# Fitting a nanobody to the loops of an RNF180-like ligase

This site asks a binder to satisfy several kinds of chemistry at once. Its loops set arginines, an asparagine and exposed backbone beside nonpolar leucine and proline, while acidic residues and a tryptophan sit on helical structure nearby. A binder must cover the nonpolar surface without stranding polar groups away from water. The target is the E3 ubiquitin-protein ligase RNF180-like from Proctotrupomorpha, possibly a single domain of it, and the binder is a 121-residue nanobody.

Target: MPAKITEIKCKRCRNLLFTEEVSPSLTAHGQVIGAGARNTKCNSDVQEDCLYLAEDNMPDWIHEVVDRENWIRGKLYCPLCHARIGSFDFVSPKKCNCGEYVPPPIRITYSKVDTPHR

Starting nanobody: DVQLVESGGGLVQPGGSLRLSCAASGFTFSRYDMGWFRQAPGKEREFIGTIEYSGGRTWYAVSEKGRFTISRDNSKNTLYLQMNSLRPEDTAVYYCARNSSSGNPYDKPYWGQGTLVTVSS

Structure prediction before any mutation:
């Protein structure tokens, strides 16, 4: 049986950033993108310009950056070409517009990566 | 032991051409996208372009339009950079780099040792 691996690559240099099998891409409400299930009572997911990653399964290279920044906040850059691809914030997260959810702490900007979700 | 060894650098006059080579060993070259970068004295490393593992597609930084061509020969485990219409501001150490393979998300990028290109009269 062929295994499906969904790869997220840097848009500038095509370096592999992570796979969704290891680090699922999430909505602002923490739901896996592309899973087809919608269990949300909030309409704040509309028209987002980023995907999110959870701290529990962040890629090792992101974990190293987060550790270096003492789990506060920072910017994320492609480890190969240094293009800006996202950010993280563990200390000042904002709830969604509905007040029910806090988005996952790691943000990846759609326009900076190649992803099948866009 | 992954090794990337650049060669072909040297002194060239403005308007001239130069072809750099990158000999790869210690991994299956044909499974990896490869790239070229450069670093001028006192500046940060600058992306030049990337070539797909098969050689089918290339991607260039906007600033390098039309002067540089990346190619590869998978039978010789060699990556190339053809540089034309060279200018003094192209003076830099040029590095080849290995991207992650399309099938192995845990491979880290790897850099060669560099070859110096000097563009001067």
């Amino acid at each position: 049986m062929p295994a499906k691996i969904t790869e997220i690559k840097c848009k500038r240099c095509r370096n592999l950033l992570f796979t969704e099998e290891v680090s699922p891409s999430l909505t602002a409400h923490g739901q896996v993108i592309g899973a087809g299930a919608r269990n949300t009572k909030c309409n704040s997911d509309v028209q987002e310009d980023c995907l999110y990653l959870a701290e529990d399964n962040m890629p090792d290279w992101i974990h190293e950056v987060v550790d270096r920044e003492n789990w506060i906040r920072g910017k994320l850059y492609c480890p190969l070409c240094h293009a800006r691809i996202g950010s993280f914030d563990f200390v000042s997260p904002k709830k969604c517009n509905c007040g029910e959810y806090v988005p996952p702490p790691i943000r990846i900007t759609y326009s900076k990566v190649d992803t099948p979700h866009r | 032991d992954v090794q990337l060894v650049e060669s072909g650098g040297g002194l060239v006059q403005p308007g001239g051409s130069l072809r750099l080579s990158c000999a790869a060993s210690g991994f299956t070259f044909s499974r990896y996208d490869m790239g070229w970068f450069r670093q001028a004295p006192g500046k940060e490393r600058e992306f030049i372009g990337t070539i797909e593992y098969s050689g089918g597609r290339t991607w260039y930084a906007v600033s390098e339009k039309g002067r540089f061509t990346i190619s590869r020969d998978n039978s010789k485990n060699t990556l190339y950079l053809q540089m034309n219409s060279l200018r003094p501001e192209d003076t830099a150490v040029y590095y080849c780099a290995r991207n992650s393979s399309s099938g192995n998300p845990y491979d880290k990028p790897y850099w060669g040792q560099g070859t110096l290109v000097t563009v001067s009269s």

Numbering runs sequentially along each chain and follows no antibody scheme. Every structure and binding outcome here is computed, and nothing is measured.

At the start, the nanobody's framework lays Phe37 and Trp111 against target Leu80, and Phe47 against target Arg12 and Cys13. In CDR2, Thr50 hydrogen bonds to the target's Cys13 backbone and Trp59 rests on target Arg14. CDR3 supplies the remaining contacts. Each variant is built from the best design so far, the incumbent, and compared with it.

## 1. S102N and K108R

This pair of CDR3 swaps leaves predicted affinity about as it is. Lys108 has no settled partner, whereas Arg108 forms a salt bridge with target Glu64. Asn102, like the serine, only grazes the target. Elsewhere, binder Asn99 loses its bond to the target's Cys13 backbone and Ser100 leaves target Leu16, which may offset the new bridge. Neither swap is kept.

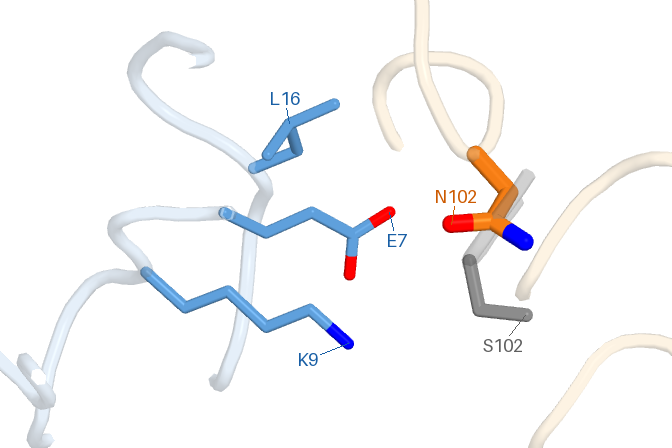
S102N is shown with the old side chain in gray, the new one in orange, and target Glu7, Lys9 and Leu16 in blue. In every panel, a dashed line is a polar contact in that particular model; some don't hold up in repeat predictions, and the text doesn't count them.

## 2. S100K and P105L

The computed binding call for S100K with P105L is weaker than the incumbent. In the starting CDR3, Ser100 hydrogen bonds to target Asn15 and touches Leu16, while Pro105 lies against target Leu16 and Thr19. The variant has no reliable pose, so crowding by lysine or a loop loosened by losing proline are only possibilities. The starting design stays.

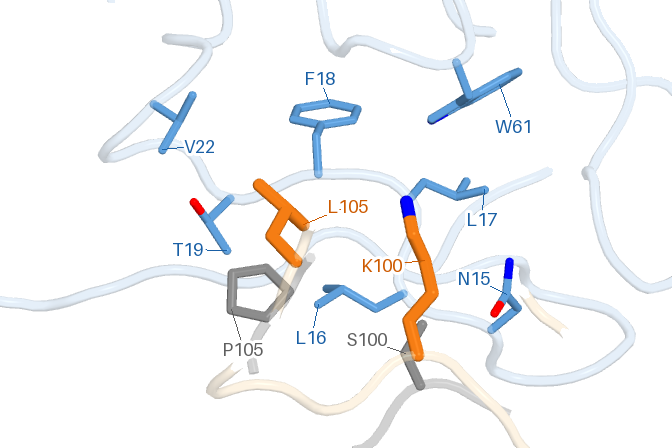
P105L and S100K are shown with target residues including Asn15, Leu16, Thr19 and Val22.

## 3. S100V and Y106W

With S100V and Y106W, predicted affinity is flagged down. Valine puts a branched, nonpolar group where serine meets target Asn15, and tryptophan enlarges the CDR3 ring that touches target Val22. Either could spoil the fit, but the modelled complex is too uncertain to say which. Both are dropped.

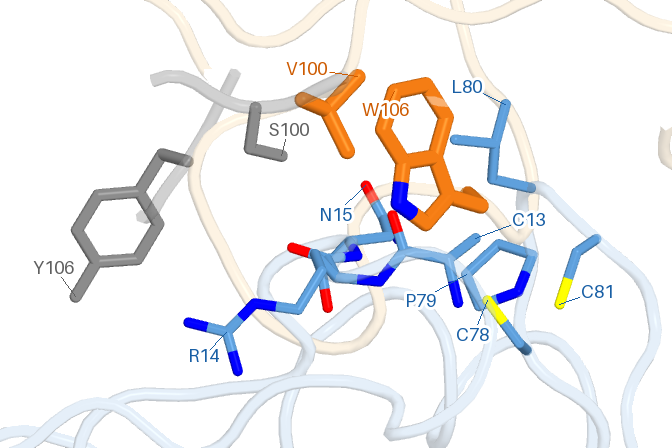
Y106W and S100V are laid onto the earlier design's pose, with target Cys13 to Asn15 and Cys78 to Cys81 drawn.

## 4. N99H and K108R

If N99H and K108R are made, binding is predicted to be far better. In CDR3, His99 gives up asparagine's bond to the target's Cys13 backbone and fits against target Arg14 and Asn15 as well as Leu80. A flat, polar ring plausibly suits this mixed surface. Arg108 pairs with target Glu64 and lies against Trp61.

The surrounding contacts shift too. Binder Ser100, Pro105 and Tyr106 release target Leu16, Thr19 and Val22, respectively. Because K108R brings no net gain in variant 1, histidine is the likelier source of improvement, though the swaps may cooperate. This variant becomes the incumbent.

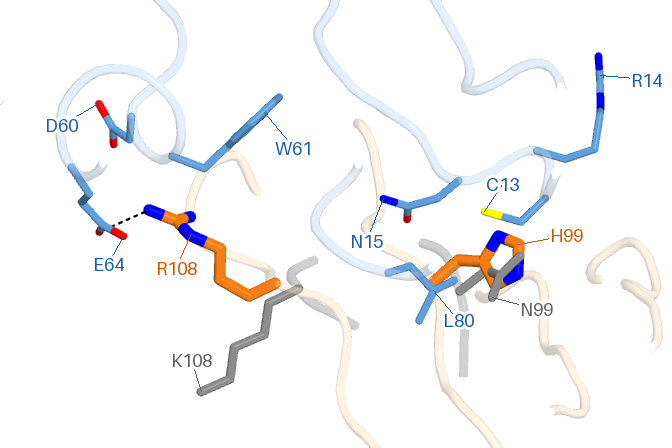
N99H and K108R are shown with target residues including Arg14, Asn15, Trp61, Glu64 and Leu80.

## 5. W59L and R108Y

Computed against the incumbent, W59L with R108Y is strongly negative for binding. Leucine offers less surface than Trp59 to target Arg14, and no aromatic face to attract its charge. Tyrosine cannot reproduce the salt bridge from Arg108 to target Glu64. Both losses are plausible causes, although no dependable pose emerges, and the incumbent stands.

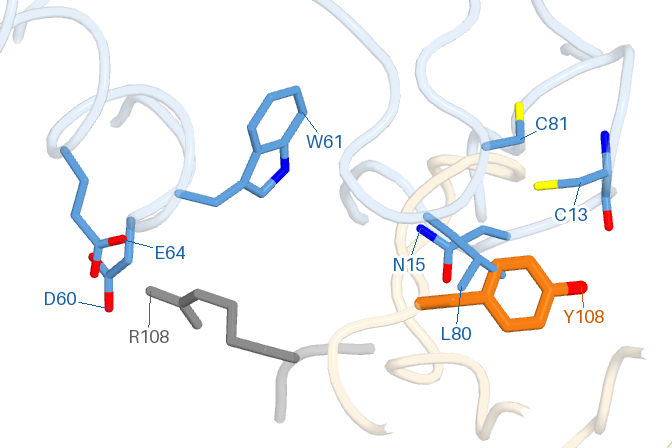
R108Y is laid onto the earlier design's pose, with target residues including Asp60, Trp61 and Glu64.

## 6. S100R and P109D

These two CDR3 swaps greatly weaken predicted affinity. Arg100 keeps the backbone hydrogen bond to target Asn15 and adds contact with Leu16. Pro109 covers target Pro79 and Leu80, but Asp109 reaches only Leu80, placing a charge against nonpolar surface at a likely cost in lost hydration. Binder Arg108 also slips off target Trp61, while Pro105 gains target Val22. The added contacts do not rescue the variant, and it is set aside.

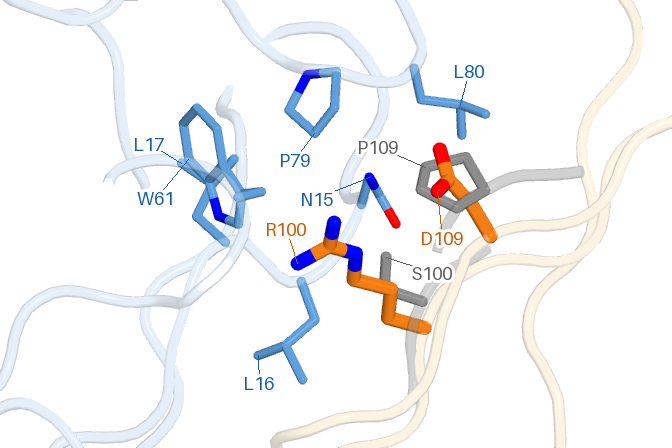
S100R and P109D are shown with target residues including Asn15, Leu16, Pro79 and Leu80.

## 7. H99N and Y106R

The predicted affinity flag for H99N with Y106R points down. Asn99 regains its bond to the target's Cys13 backbone and still touches Asn15 and Leu80, but lacks histidine's contact with target Arg14. Arg106 turns tyrosine's contact with target Asp60 into a salt bridge. The new polar interactions apparently fail to repay the loss of the rings, and the incumbent holds.

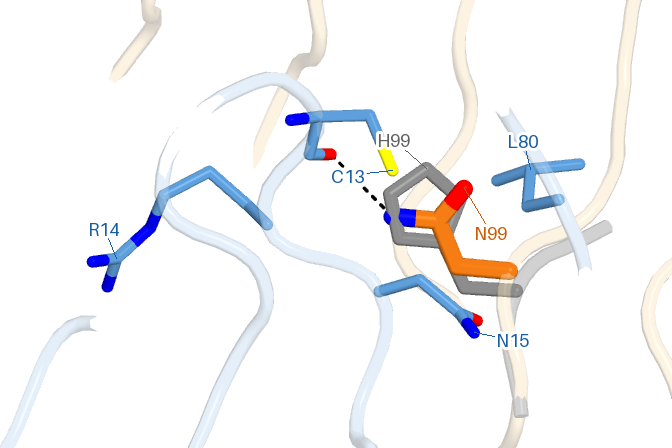
H99N is shown with target Cys13, Arg14, Asn15 and Leu80.

## 8. S101Y and R108W

If S101Y and R108W are made, binding is expected to be far poorer. Ser101 in CDR3 only brushes target Leu16, whereas Arg108 engages target Trp61 and Glu64. The variant cannot be placed with confidence. It adds bulk at both positions and, like variant 5, removes the positive charge facing Glu64, which may explain the drop. Neither swap carries forward.

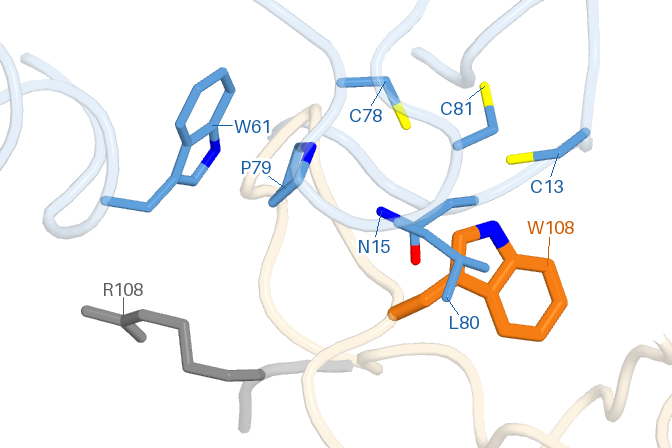
R108W is laid onto the earlier design's pose, with target residues including Trp61, Pro79 and Leu80.

## 9. W59G and S101K

Against the incumbent, the computed outcome of W59G with S101K is sharply negative. Glycine removes the entire side chain covering target Arg14, and lysine adds charge near target Leu16. No trustworthy pose results. A second large loss involving Trp59 suggests that its ring matters, though both come with another swap. The incumbent is unchanged.

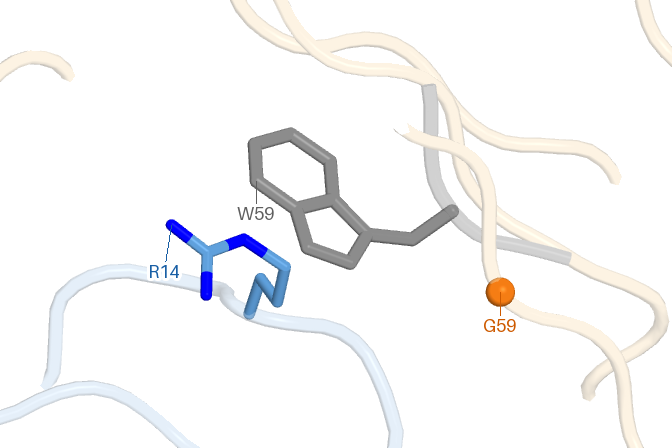
W59G is shown with target Arg14.

## 10. D33W and H99I

Together, D33W and H99I severely weaken predicted affinity. In the incumbent, Asp33 of CDR1 forms a salt bridge with target Lys9, which tryptophan cannot do. Isoleucine replaces the polar ring beside target Arg14, Asn15 and Leu80 with a branched hydrocarbon. The modelled placement is uncertain, but a poor match to polar neighbours is a reasonable reading. Both swaps are discarded.

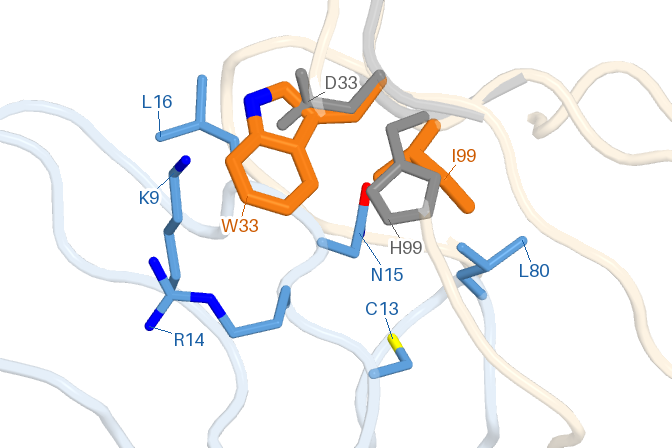
D33W and H99I are laid onto the earlier design's pose, with target residues including Lys9, Arg14, Asn15 and Leu80.

## 11. T50I and S102V

For T50I with S102V, the modelled binding call is much weaker. Thr50 hydrogen bonds to the target's Cys13 backbone, and in this incumbent Ser102 bonds to target Glu7. Each swap removes a hydroxyl, potentially leaving a target group without its partner. There is no convincing pose in which to check this, and the incumbent remains.

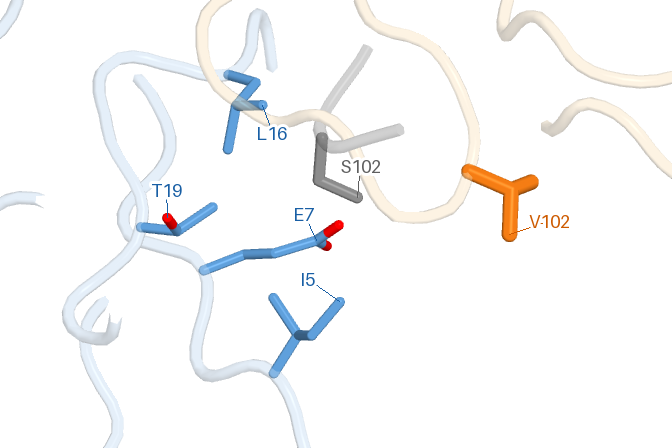
S102V is laid onto the earlier design's pose, with target Ile5, Glu7, Leu16 and Thr19.

## 12. G103Y and R108K

Predicted affinity is flagged roughly flat for G103Y with R108K. Position 103 in CDR3 makes no lasting contact as either glycine or tyrosine. Lys108 keeps the bridge to target Glu64 but loses Trp61, while binder Ser100 regains target Leu16. This suggests that positive charge at 108 matters more than arginine's particular shape. The incumbent keeps its place.

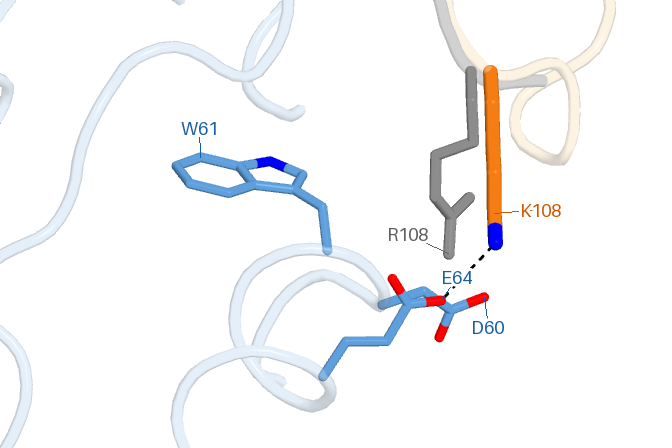
R108K is shown with target Asp60, Trp61 and Glu64.

## 13. A97L and S100Y

If A97L and S100Y are made, predicted binding is far poorer. Ala97, at the base of CDR3, just reaches target Leu80, and Ser100 holds target Asn15 through a backbone hydrogen bond. Leucine and a rigid tyrosine ring may not fit these spaces, though the variant yields no firm pose to confirm it. Neither is retained.

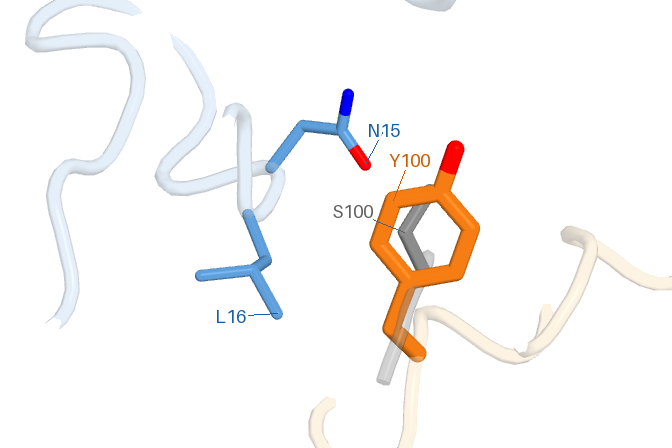
S100Y is shown with target Asn15 and Leu16.

## 14. S100M and Y106K

Computed against the incumbent, S100M with Y106K is positive for binding. Met100 preserves the backbone bond to target Asn15 and adds packing against Asn15, Trp61 and Pro79. Flexible, unbranched and uncharged, methionine may settle where the lysine, valine, arginine and tyrosine of earlier variants do not. Lys106 only skims target Asp60, on which tyrosine rests. The contacts point toward methionine, although the pair does not isolate it. Both swaps enter the new incumbent.

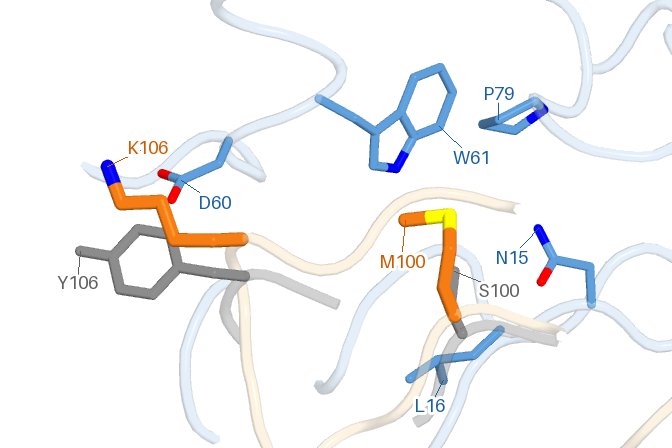
S100M and Y106K are shown with target Asn15, Leu16, Asp60, Trp61 and Pro79.

## 15. R108Y and P109G

These adjacent swaps greatly reduce predicted affinity. Tyrosine again removes the charge paired with target Glu64. Glycine takes away the ring lying on target Pro79 and Leu80 and probably makes the loop more mobile. The new contacts cannot be read reliably, and the incumbent stays.

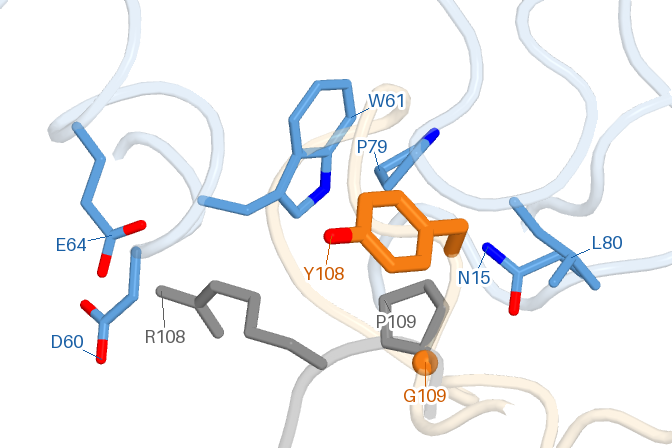
R108Y and P109G are laid onto the earlier design's pose, with target residues including Trp61, Glu64, Pro79 and Leu80.

## 16. H99N and M100A

The computed call for H99N with M100A is far weaker binding. Asn99 recovers the bond to the target's Cys13 backbone but loses target Asn15. Ala100 retains its backbone bond while giving up packing on target Asn15, Trp61 and Pro79, and binder Arg108 also leaves Trp61. Hydrogen bonds alone seem unable to replace this side-chain packing. The variant is not adopted.

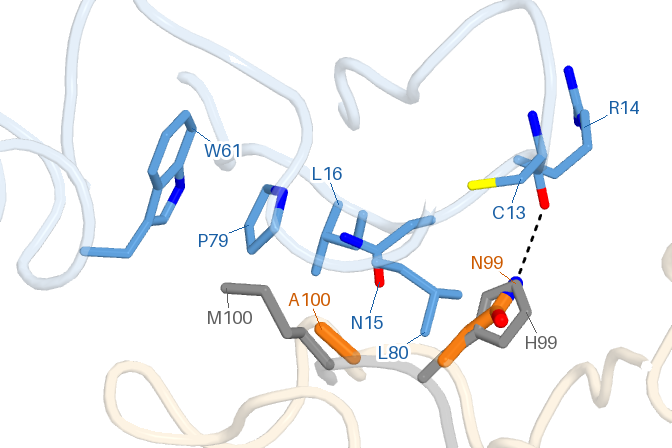
H99N and M100A are shown with target residues including Cys13, Asn15, Trp61 and Pro79.

## 17. T50V and P109S

With T50V and P109S, predicted affinity is flagged steeply down. Valine resembles threonine in shape but lacks its hydroxyl, so Val50 touches target Arg14 and loses the Cys13 backbone bond. Ser109 keeps target Leu80 but not Pro79. Binder Met100 trades its packing on target Asn15 and Pro79 for Leu16, and Arg108 leaves target Trp61. Binder Ala97 and Pro105 gain target Leu80 and Val22, respectively, apparently too little to compensate. The incumbent holds.

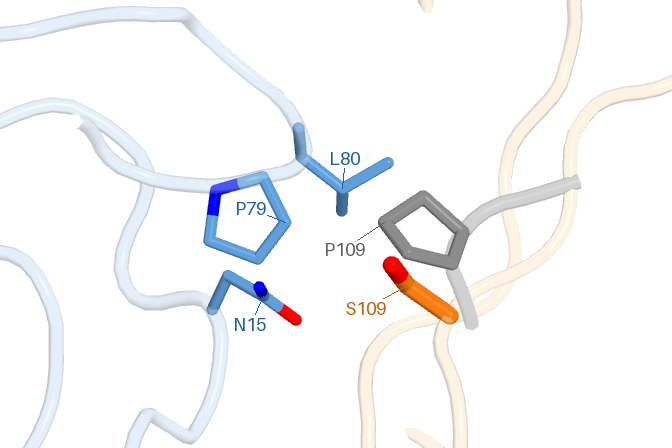
P109S is shown with target Asn15, Pro79 and Leu80.

## 18. T50S and M100E

If T50S and M100E are made, binding is expected to be much poorer. Serine keeps a hydroxyl for the target's Cys13 backbone but loses the methyl that may orient it. Glutamate brings a charge to where methionine meets target Trp61 and Pro79. With no secure pose, either explanation is tentative. Neither swap is kept.

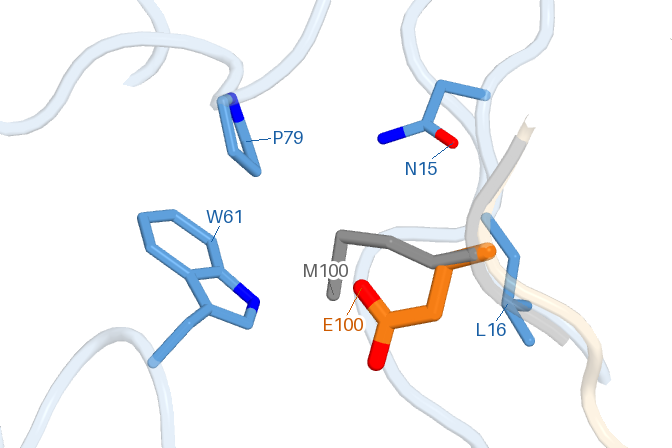
M100E is shown with target Asn15, Leu16, Trp61 and Pro79.

## The resulting design

The best design overall is variant 14, which carries N99H, S100M, Y106K and K108R. It is predicted to bind far better than the start, and its interface is modelled with confidence.

Final nanobody: DVQLVESGGGLVQPGGSLRLSCAASGFTFSRYDMGWFRQAPGKEREFIGTIEYSGGRTWYAVSEKGRFTISRDNSKNTLYLQMNSLRPEDTAVYYCARHMSSGNPKDRPYWGQGTLVTVSS

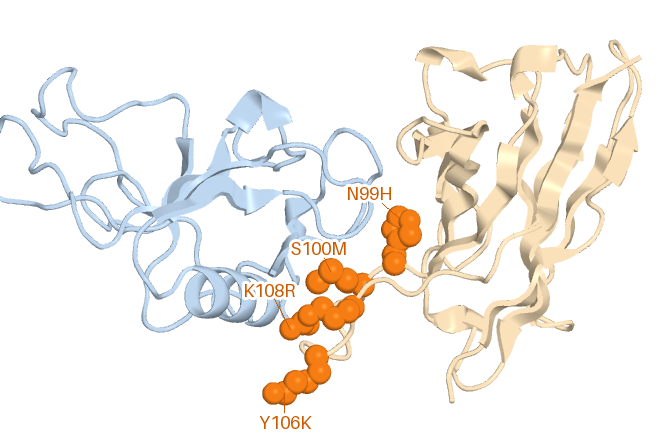
The whole final complex shows the target in pale blue and the binder in pale orange, with side chains that differ from the start as orange spheres.

## What this target wants

The predictions favor a CDR3 that fits closely around target Asn15, Trp61, Pro79 and Leu80. That means histidine's polar ring at binder position 99, a flexible, uncharged methionine at 100, and proline at 109. Position 108 is best kept positive for target Glu64, with arginine also reaching Trp61 and lysine appearing comparable.

Around this core, the favored binder keeps Asp33 for target Lys9, Thr50 for the target's Cys13 backbone, and Trp59 for target Arg14. Its framework aromatics Phe37, Phe47 and Trp111 also carry the interface, though no variant tests them.

Because swaps come in pairs, each single-position preference is an inference. On that footing, the predictions argue against aromatics at 108, against charged, very small, branched or aromatic replacements at 100, against removing the rings at 59 and 109, and against trading polar partners at 33, 50 and 99 for hydrophobic groups.